Designing a minibinder against molybdopterin-guanine dinucleotide biosynthesis protein B

A histidine, following a tyrosine and a lysine in a surface loop, marks this site on molybdopterin-guanine dinucleotide biosynthesis protein B from Eubacteriales. The binder is a helical protein of 89 residues. Every structure and binding effect described here is computed, not measured.

Target sequence: MRIPIYSIVAYSGTGKTTLIEKLIPALGARGLRVAVIKHDAHEFDIDRKGKDSWRFTKAGAAVTVVVSATKAAIMENRPVPIERLIEQITDVDVIITEGYKHGPWPKIALMRSGNNKPLPLPPEECLAVMADVTVDTDVPLLPLGDAEALADFLLRDMRENARKE

Starting binder: PTEAERKEAEWLRFDAAFMRNRKRFKSLIDRAAARIPDPDARAELLNRYHYFSGPDDADAGRAEIRKWAAIVRDNGLDDLADGLLEHIQ

The two are predicted to dock like this:
């Protein structure tokens, strides 16, 4: 059975990161182990400058791995297709992507009325919409920022899809 | 209108134009990716496109599309790169 993947999409200022920060423990309380794929639009360094692992990466290592007794980090120092990253994610029950608006996975779209930005996708292209106002749509509508409601919704969706497979 | 209001309006126009043309952008990106033999260039192109949500800055959004076109052109696909640039607002 494939790990279900859901993409949370929003324009900036809508509360996407805050929602995911609350969603992780909400899903955990329901017995689910969560993986998150975060998009960073800027080039980023996970390592501190000057550390041994940073030096190996600067020297041209295509992959740098750091391990301890309690965690590991794998740094791919090259472009990696998201599908390959997903293949490496094991022992989780659900994958959440922060963004990935133009990808193939079910979308939870967020809209905040006060920021003067539209819904990031047409509602009919979304699995659900989270908003602080009523949106005229047949697609499920959840209160903006309600991580508990979203967790219940996703668990229900995962259970329904498991029966269809 | 204030500078902030002008920038917001410009971003909204950019975003609306991009969303109007998103099937064309997807088609061009998919066709380019199918013809780019270098796996790193192909992965970078697809990653940039799939994650594109842009910052709240139309200039940054246009710069990102120019990066897509540059990857495509550097791989010899001038017609597809020109297609991407055709819809920059």
């Amino acid at each position: 059975m494939r790990i279900p993947i859901y993409s949370i999409v929003a324009y900036s200022g809508t509360g996407k990161t805050t929602l995911i920060e609350k969603l992780i423990p909400a899903l955990g309380a329901r017995g689910l182990r969560v993986a998150v794929i975060k998009h960073d639009a800027h080039e980023f360094d996970i390592d501190r400058k000057g550390k041994d692992s940073w030096r190996f990466t600067k020297a041209g290592a295509a992959v740098t791995v750091v391990v301890s007794a309690t965690k590991a980090a794998i740094m791919e120092n090259r472009p990696v297709p998201i599908e390959r990253l997903i293949e490496q994610i094991t022992d989780v029950d659900v994958i959440i992507t922060e963004g990935y608006k133009h990808g193939p996975w079910p979308k939870i779209a967020l809209m905040r009325s006060g920021n003067n930005k539209p819904l990031p996708l047409p509602p009919e292209e979304c699995l659900a919409v989270m908003a602080d106002v009523t949106v005229d749509t047949d697609v499920p509508l959840l209160p903006l920022g309600d991580a508990e409601a979203l967790a219940d919704f996703l668990l229900r969706d995962m259970r329904e899809n498991a029966r269809k497979e | 209108p204030t500078e902030a209001e002008r920038k917001e309006a410009e971003w909204l126009r950019f975003d609306a134009a991009f969303m109007r043309n998103r099937k064309r952008f997807k088609s061009l990106i998919d066709r380019a990716a199918a013809r780019i033999p270098d796996p790193d260039a192909r992965a970078e192109l697809l990653n940039r496109y799939h994650y594109f949500s842009g910052p709240d800055d139309a200039d940054a959004g246009r710069a990102e599309i120019r990066k897509w076109a540059a990857i495509v052109r550097d791989n010899g696909l001038d017609d597809l790169a020109d297609g991407l640039l055709e819809h920059i607002q």

Each candidate makes substitutions in the parent sequence, the best binder so far, and is compared with it.

The first candidate changes aspartate 15 to phenylalanine, glutamate 44 to methionine and histidine 50 to tryptophan. The predicted effect is strongly negative. In the parent sequence, Asp15 on helix 1 hydrogen-bonds to target Tyr11, while Glu44 and His50 on helix 2 meet target Pro79 and the Tyr100 to His102 loop, respectively. The candidate cannot be placed reliably, and the substitutions' effects cannot be separated.

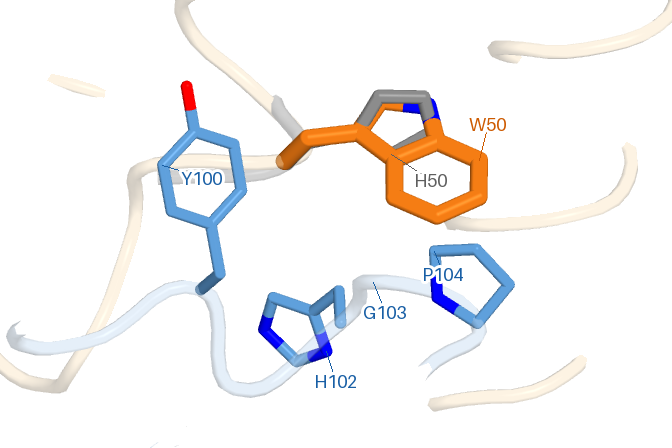
Histidine 50 to tryptophan, with the old side chain gray, the new one orange, and target Tyr100, His102 and Gly103 blue. These views use one predicted model apiece and draw its polar contacts as dashes; the text goes by what most predictions agree on, which may be fewer bonds.

Changing histidine 50 to glutamine has a neutral predicted effect. Glutamine still rests against target Tyr100 but gives up histidine's hydrogen bonds to that loop and its packing with target His102. Binder Phe52 now lies against that histidine, which may compensate.

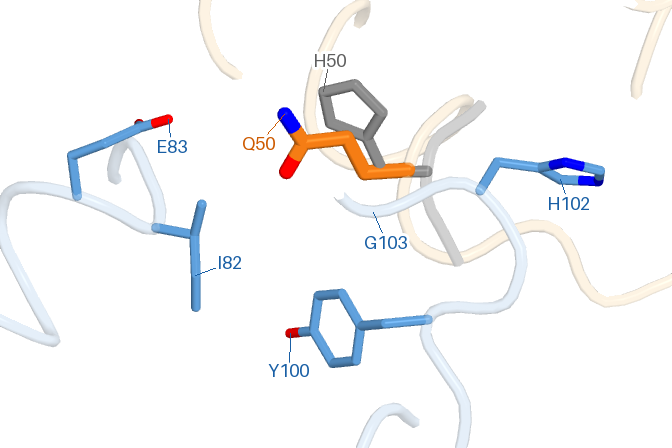
Histidine 50 to glutamine, with target Ile82, Tyr100 and His102.

For aspartate 40 to leucine, the prediction is also essentially unchanged. This helix 2 position trades contact with target Pro79 for Arg78, with no evident benefit from the hydrophobic side chain.

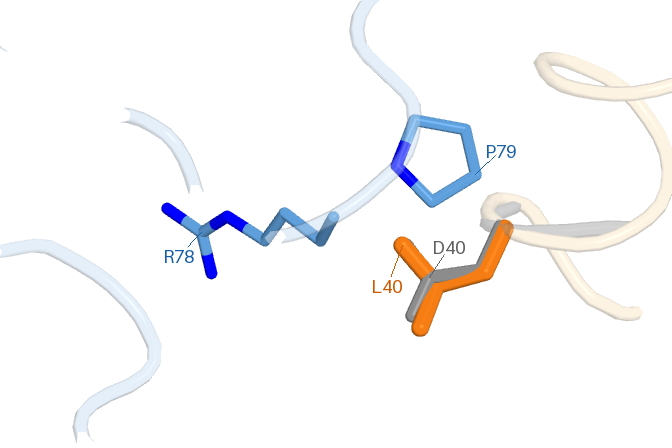
Aspartate 40 to leucine, with target Arg78 and Pro79.

Aspartate 15 to phenylalanine, made alone, has a strongly negative predicted effect. Aspartate packs against target Tyr11 and hydrogen-bonds to it, whereas the candidate has no dependable binding geometry. A phenyl ring cannot supply that bond and may be too bulky. This substitution could by itself account for the first candidate's result.

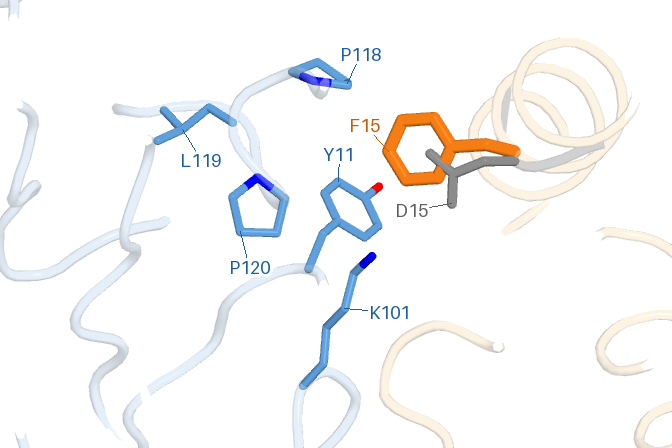
Aspartate 15 to phenylalanine, overlaid on the earlier design's pose, with target Tyr11, Lys101 and Pro118.

With aspartate 56 to arginine, the predicted effect is again strongly negative. The aspartate, in a binder loop, hydrogen-bonds to target Ser12 and forms a salt bridge with target Lys117. No reliable complex emerges with arginine, plausibly because a long, positive side chain now faces the lysine.

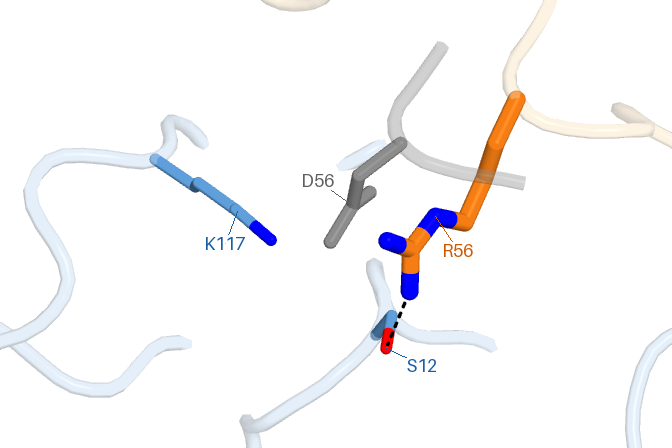
Aspartate 56 to arginine, with target Ser12 and Lys117.

The next candidate combines aspartate 15 to histidine, methionine 19 to tryptophan and histidine 50 to phenylalanine, for a large negative predicted effect. The original residues touch target Tyr11, Lys101 and its flanking loop residues, but the new contacts are uncertain. Losing binder Asp15 is a reasonable suspect, although the others may contribute.

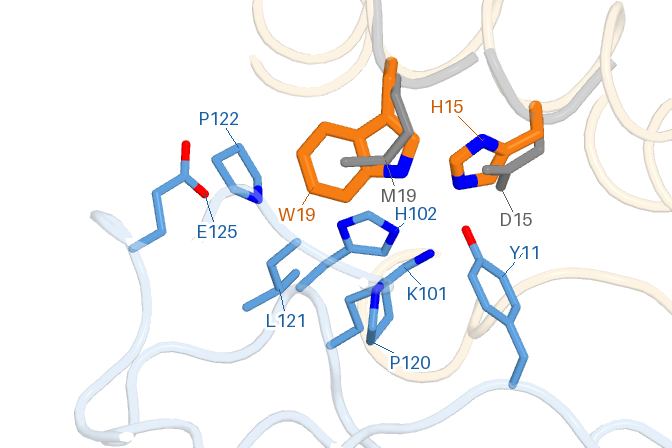
Methionine 19 to tryptophan and aspartate 15 to histidine, with target Tyr11, Lys101 and Leu121.

Methionine 19 to tryptophan, glutamate 44 to isoleucine and tyrosine 51 to leucine together have a negative predicted effect. The replaced residues lie against target Lys101, Pro79, and His39 with Tyr100, respectively. Without a trustworthy model of the new complex, the contacts cannot explain the loss.

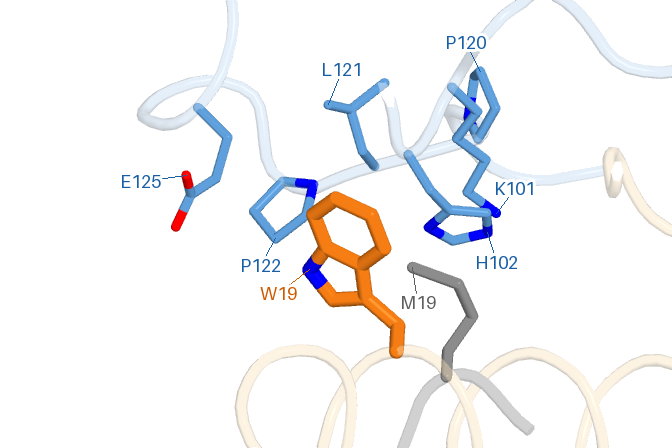
Methionine 19 to tryptophan, with target Lys101, His102 and Leu121.

Changing tyrosine 51 to glycine gives a positive predicted effect, and this becomes the parent sequence. The tyrosine, at the end of helix 2, packs against target His39 and Tyr100, which glycine hardly reaches. Binder His50 loses its hydrogen bond to target Tyr100 but gains contact with Gly103. The backbone of binder Asn47 now bonds to target His39, and binder Phe52 meets target His102. Removing the ring may let the helix settle closer.

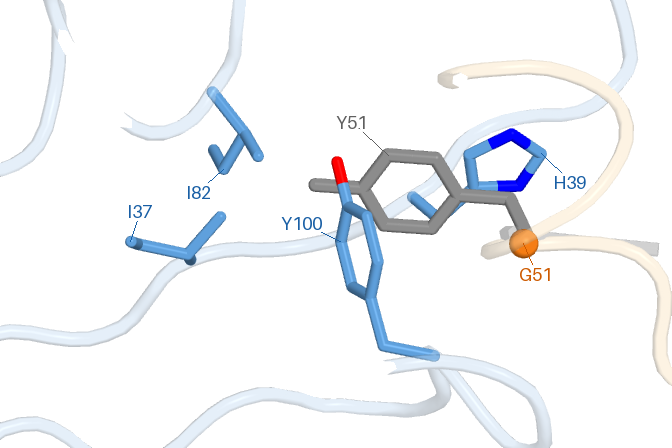
Tyrosine 51 to glycine, with target His39, Ile82 and Tyr100.

Histidine 50 to phenylalanine is neutral in the prediction. The new ring keeps contact with target Tyr100 and Gly103 but not His102. The position's backbone bonds to the loop disappear, as does the bond from binder Asn47 to target His39. The contacts do not explain why these losses cost so little.

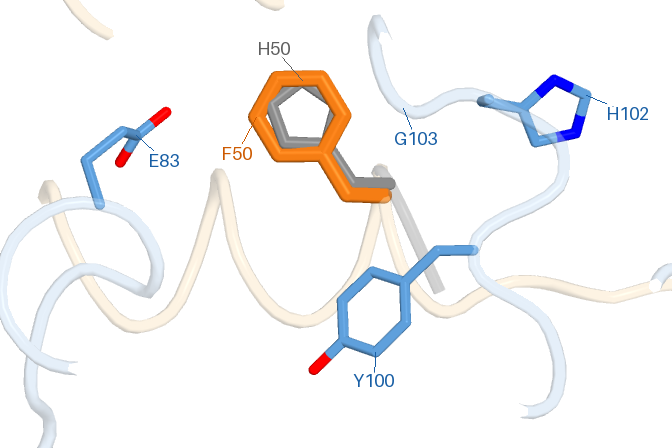
Histidine 50 to phenylalanine, with target Tyr100, His102 and Gly103.

When the substitution is glycine 51 to methionine, the predicted effect is negative. Packing against target His39 and Tyr100 returns, but binder Asn47 loses its backbone bond to His39, and binder His50 its packing with target His102. This supports the idea that bulk here obstructs neighbouring contacts.

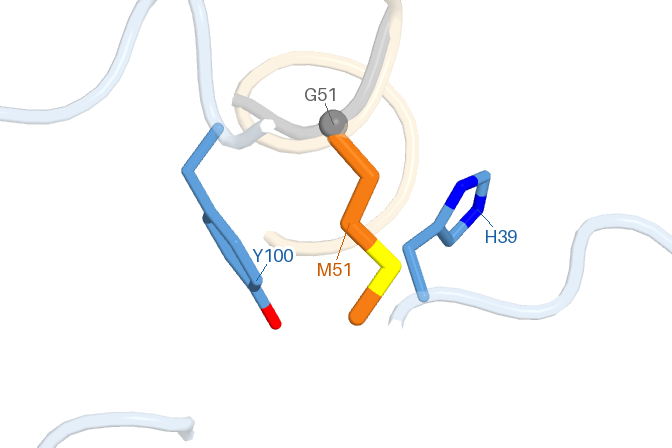
Glycine 51 to methionine, with target His39 and Tyr100.

Histidine 50 to methionine has a positive predicted effect and is carried forward. Methionine preserves the packing with target Tyr100, His102 and Gly103 and the backbone bonds to Lys101 and His102, while also reaching target Ile82. A flexible, nonpolar chain seems to fit this partly hydrophobic patch without disturbing the backbone pairing. Binder Met19 loses contact with target Leu121 in this model.

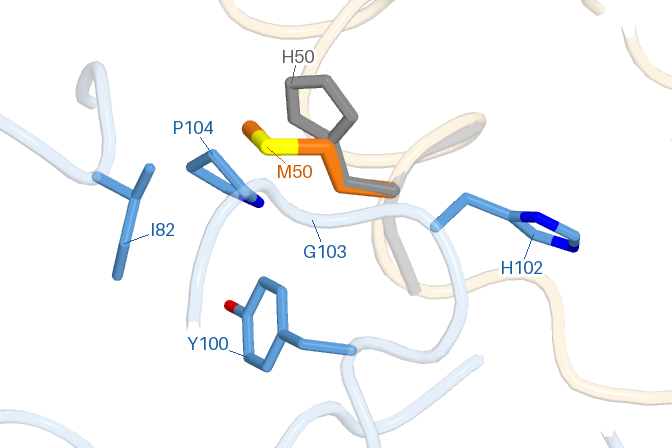
Histidine 50 to methionine, with target Ile82, Tyr100 and His102.

For asparagine 47 to lysine, the predicted effect is strongly negative. Asparagine ties helix 2 to the backbone of target Val80, and its own backbone bonds to target His39. Lysine leaves the binder's placement unresolved, probably because a long, charged chain cannot reproduce the short amide's hydrogen bonding.

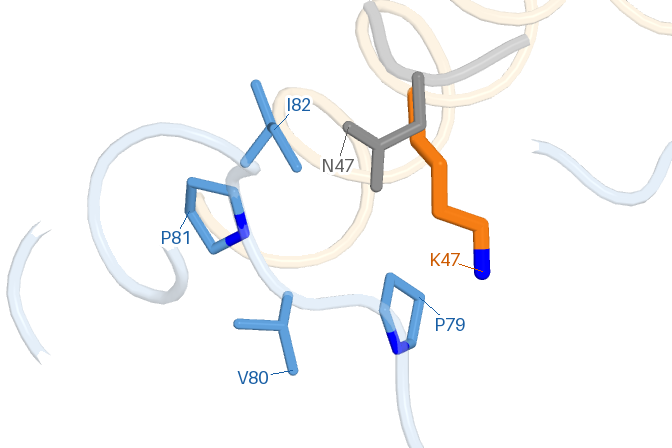
Asparagine 47 to lysine, overlaid on the earlier design's pose, with target Pro79, Val80 and Pro81.

Combining glutamate 8 to arginine, glutamate 44 to leucine and serine 53 to leucine produces a negative predicted effect. Binder positions 8 and 53 previously only graze the target. Now Arg8 bonds to the backbone of target Asn116, and Leu53 sits against target Ala10, Tyr11 and Lys101. Binder Leu44 retains the contact with target Pro79. However, binder Asp15 stops packing against target Tyr11, so the added contacts may come at the expense of a more useful one.

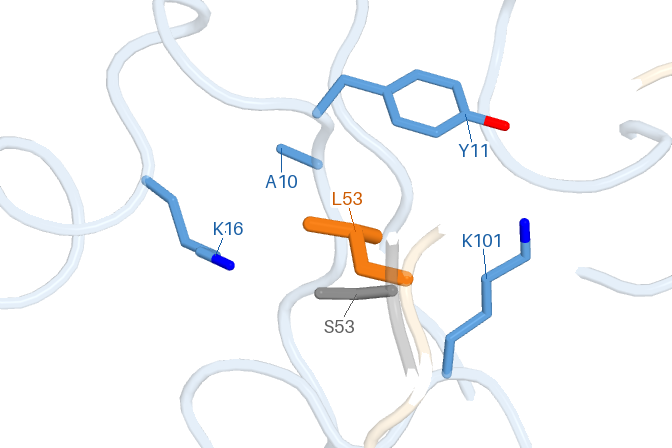
Serine 53 to leucine, with target Ala10, Tyr11 and Lys101.

Another candidate changes arginine 24 to tyrosine, serine 53 to asparagine and alanine 60 to glutamate. The predicted effect is positive, and all three enter the parent sequence. In the binder loop, Asn53 hydrogen-bonds to the backbone of target Ala10. On helix 3, Glu60 bonds to target His42, where alanine had no lasting contact. Position 24 has no stable target partner before or after. Binder Trp11 also gains target Pro118, and binder Arg22 replaces Phe18 against target His102. The new hydrogen bonds may explain the gain, but neither is tested alone.

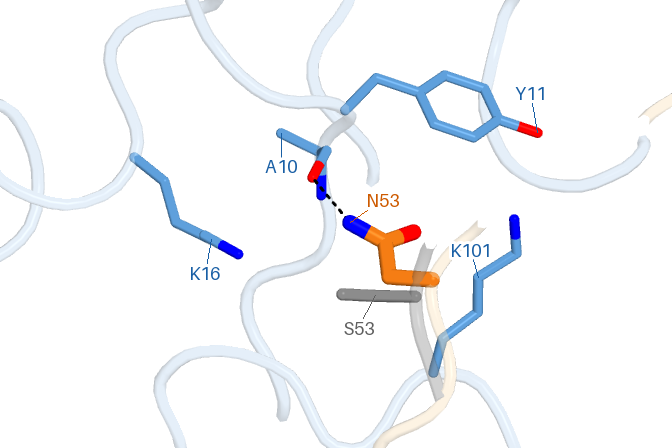
Serine 53 to asparagine, with target Ala10, Tyr11 and Lys101.

Tryptophan 11 to phenylalanine, methionine 19 to glutamine and asparagine 53 to aspartate have a strongly negative predicted effect as a set. The smaller ring keeps target Tyr11 and Lys117 but loses Pro118. Glutamine exchanges packing against target Lys101 and Leu121 for a bond to the Pro120 backbone. Aspartate leaves target Ala10 for a salt bridge with Lys16 and bonds to the Tyr100 and Lys101 backbone. Meanwhile, binder Asn47 loses its bond to target His39, and binder Asp56 its salt bridge with target Lys117. The new polar contacts apparently do not repay these losses.

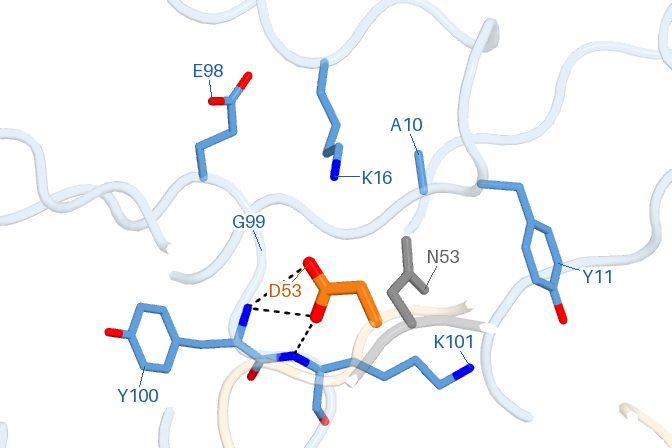
Asparagine 53 to aspartate, with target Ala10, Lys16, Tyr100 and Lys101.

Arginine 20 to lysine leaves the prediction about where it was. The charge is conserved, and neither side chain engages the target consistently from this helix 1 position.

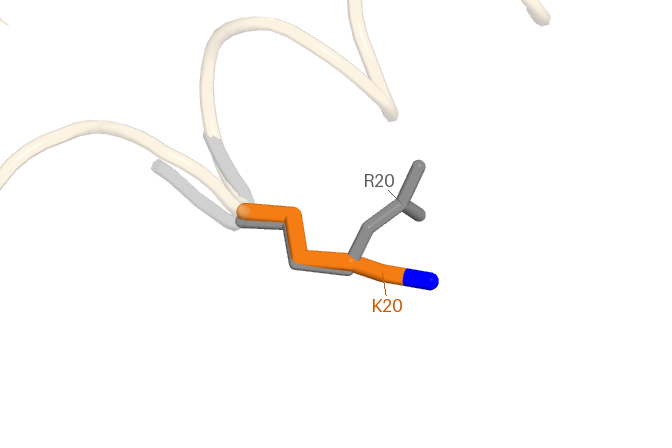
Arginine 20 to lysine, with no target residue near enough to draw.

With aspartate 40 to valine, the predicted effect is neutral, and the parent sequence stays. Either residue rests against target Pro79, suggesting that this contact does not depend on charge.

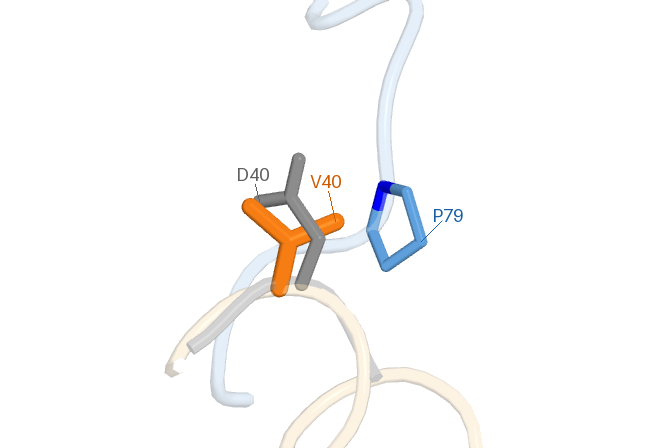
Aspartate 40 to valine, with target Pro79.

The best design overall carries arginine 24 to tyrosine, histidine 50 to methionine, tyrosine 51 to glycine, serine 53 to asparagine and alanine 60 to glutamate. Relative to the start, the predicted effect is strongly positive, and the interface is modelled with confidence.

Final binder: PTEAERKEAEWLRFDAAFMRNRKYFKSLIDRAAARIPDPDARAELLNRYMGFNGPDDADEGRAEIRKWAAIVRDNGLDDLADGLLEHIQ

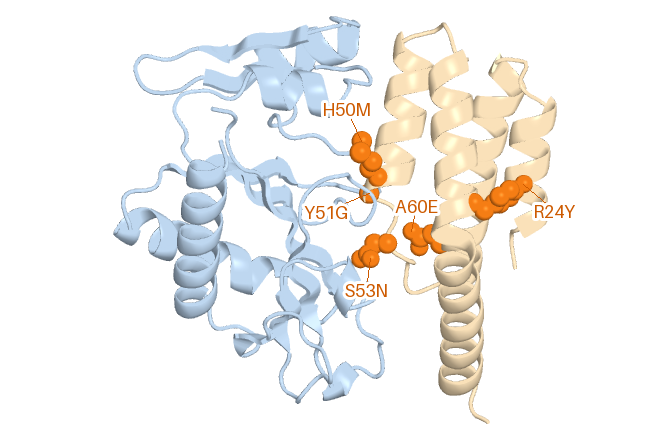
The final complex, with the target pale blue, the binder pale orange and side chains that differ from the start as orange spheres.

The predictions favor a binder whose helix 2 fits closely against the target's loops. That means Asn47 bonding to target Val80 and His39, a flexible, nonpolar Met50 reaching target Ile82 while pairing with the backbone of Lys101 and His102, and glycine at position 51. They also favor short acidic side chains at binder positions 15, facing target Tyr11, and 56, facing target Ser12 and Lys117. Hydrogen bonding from binder Asn53 and Glu60 and packing from Trp11 and Met19 look useful, though that evidence comes from combined substitutions. Binder positions 20 and 40 tolerate the changes tried. The predictions argue against bulk at 51, an aromatic ring at 15, long positive side chains at 47 or 56, and new contacts that displace the established polar ones.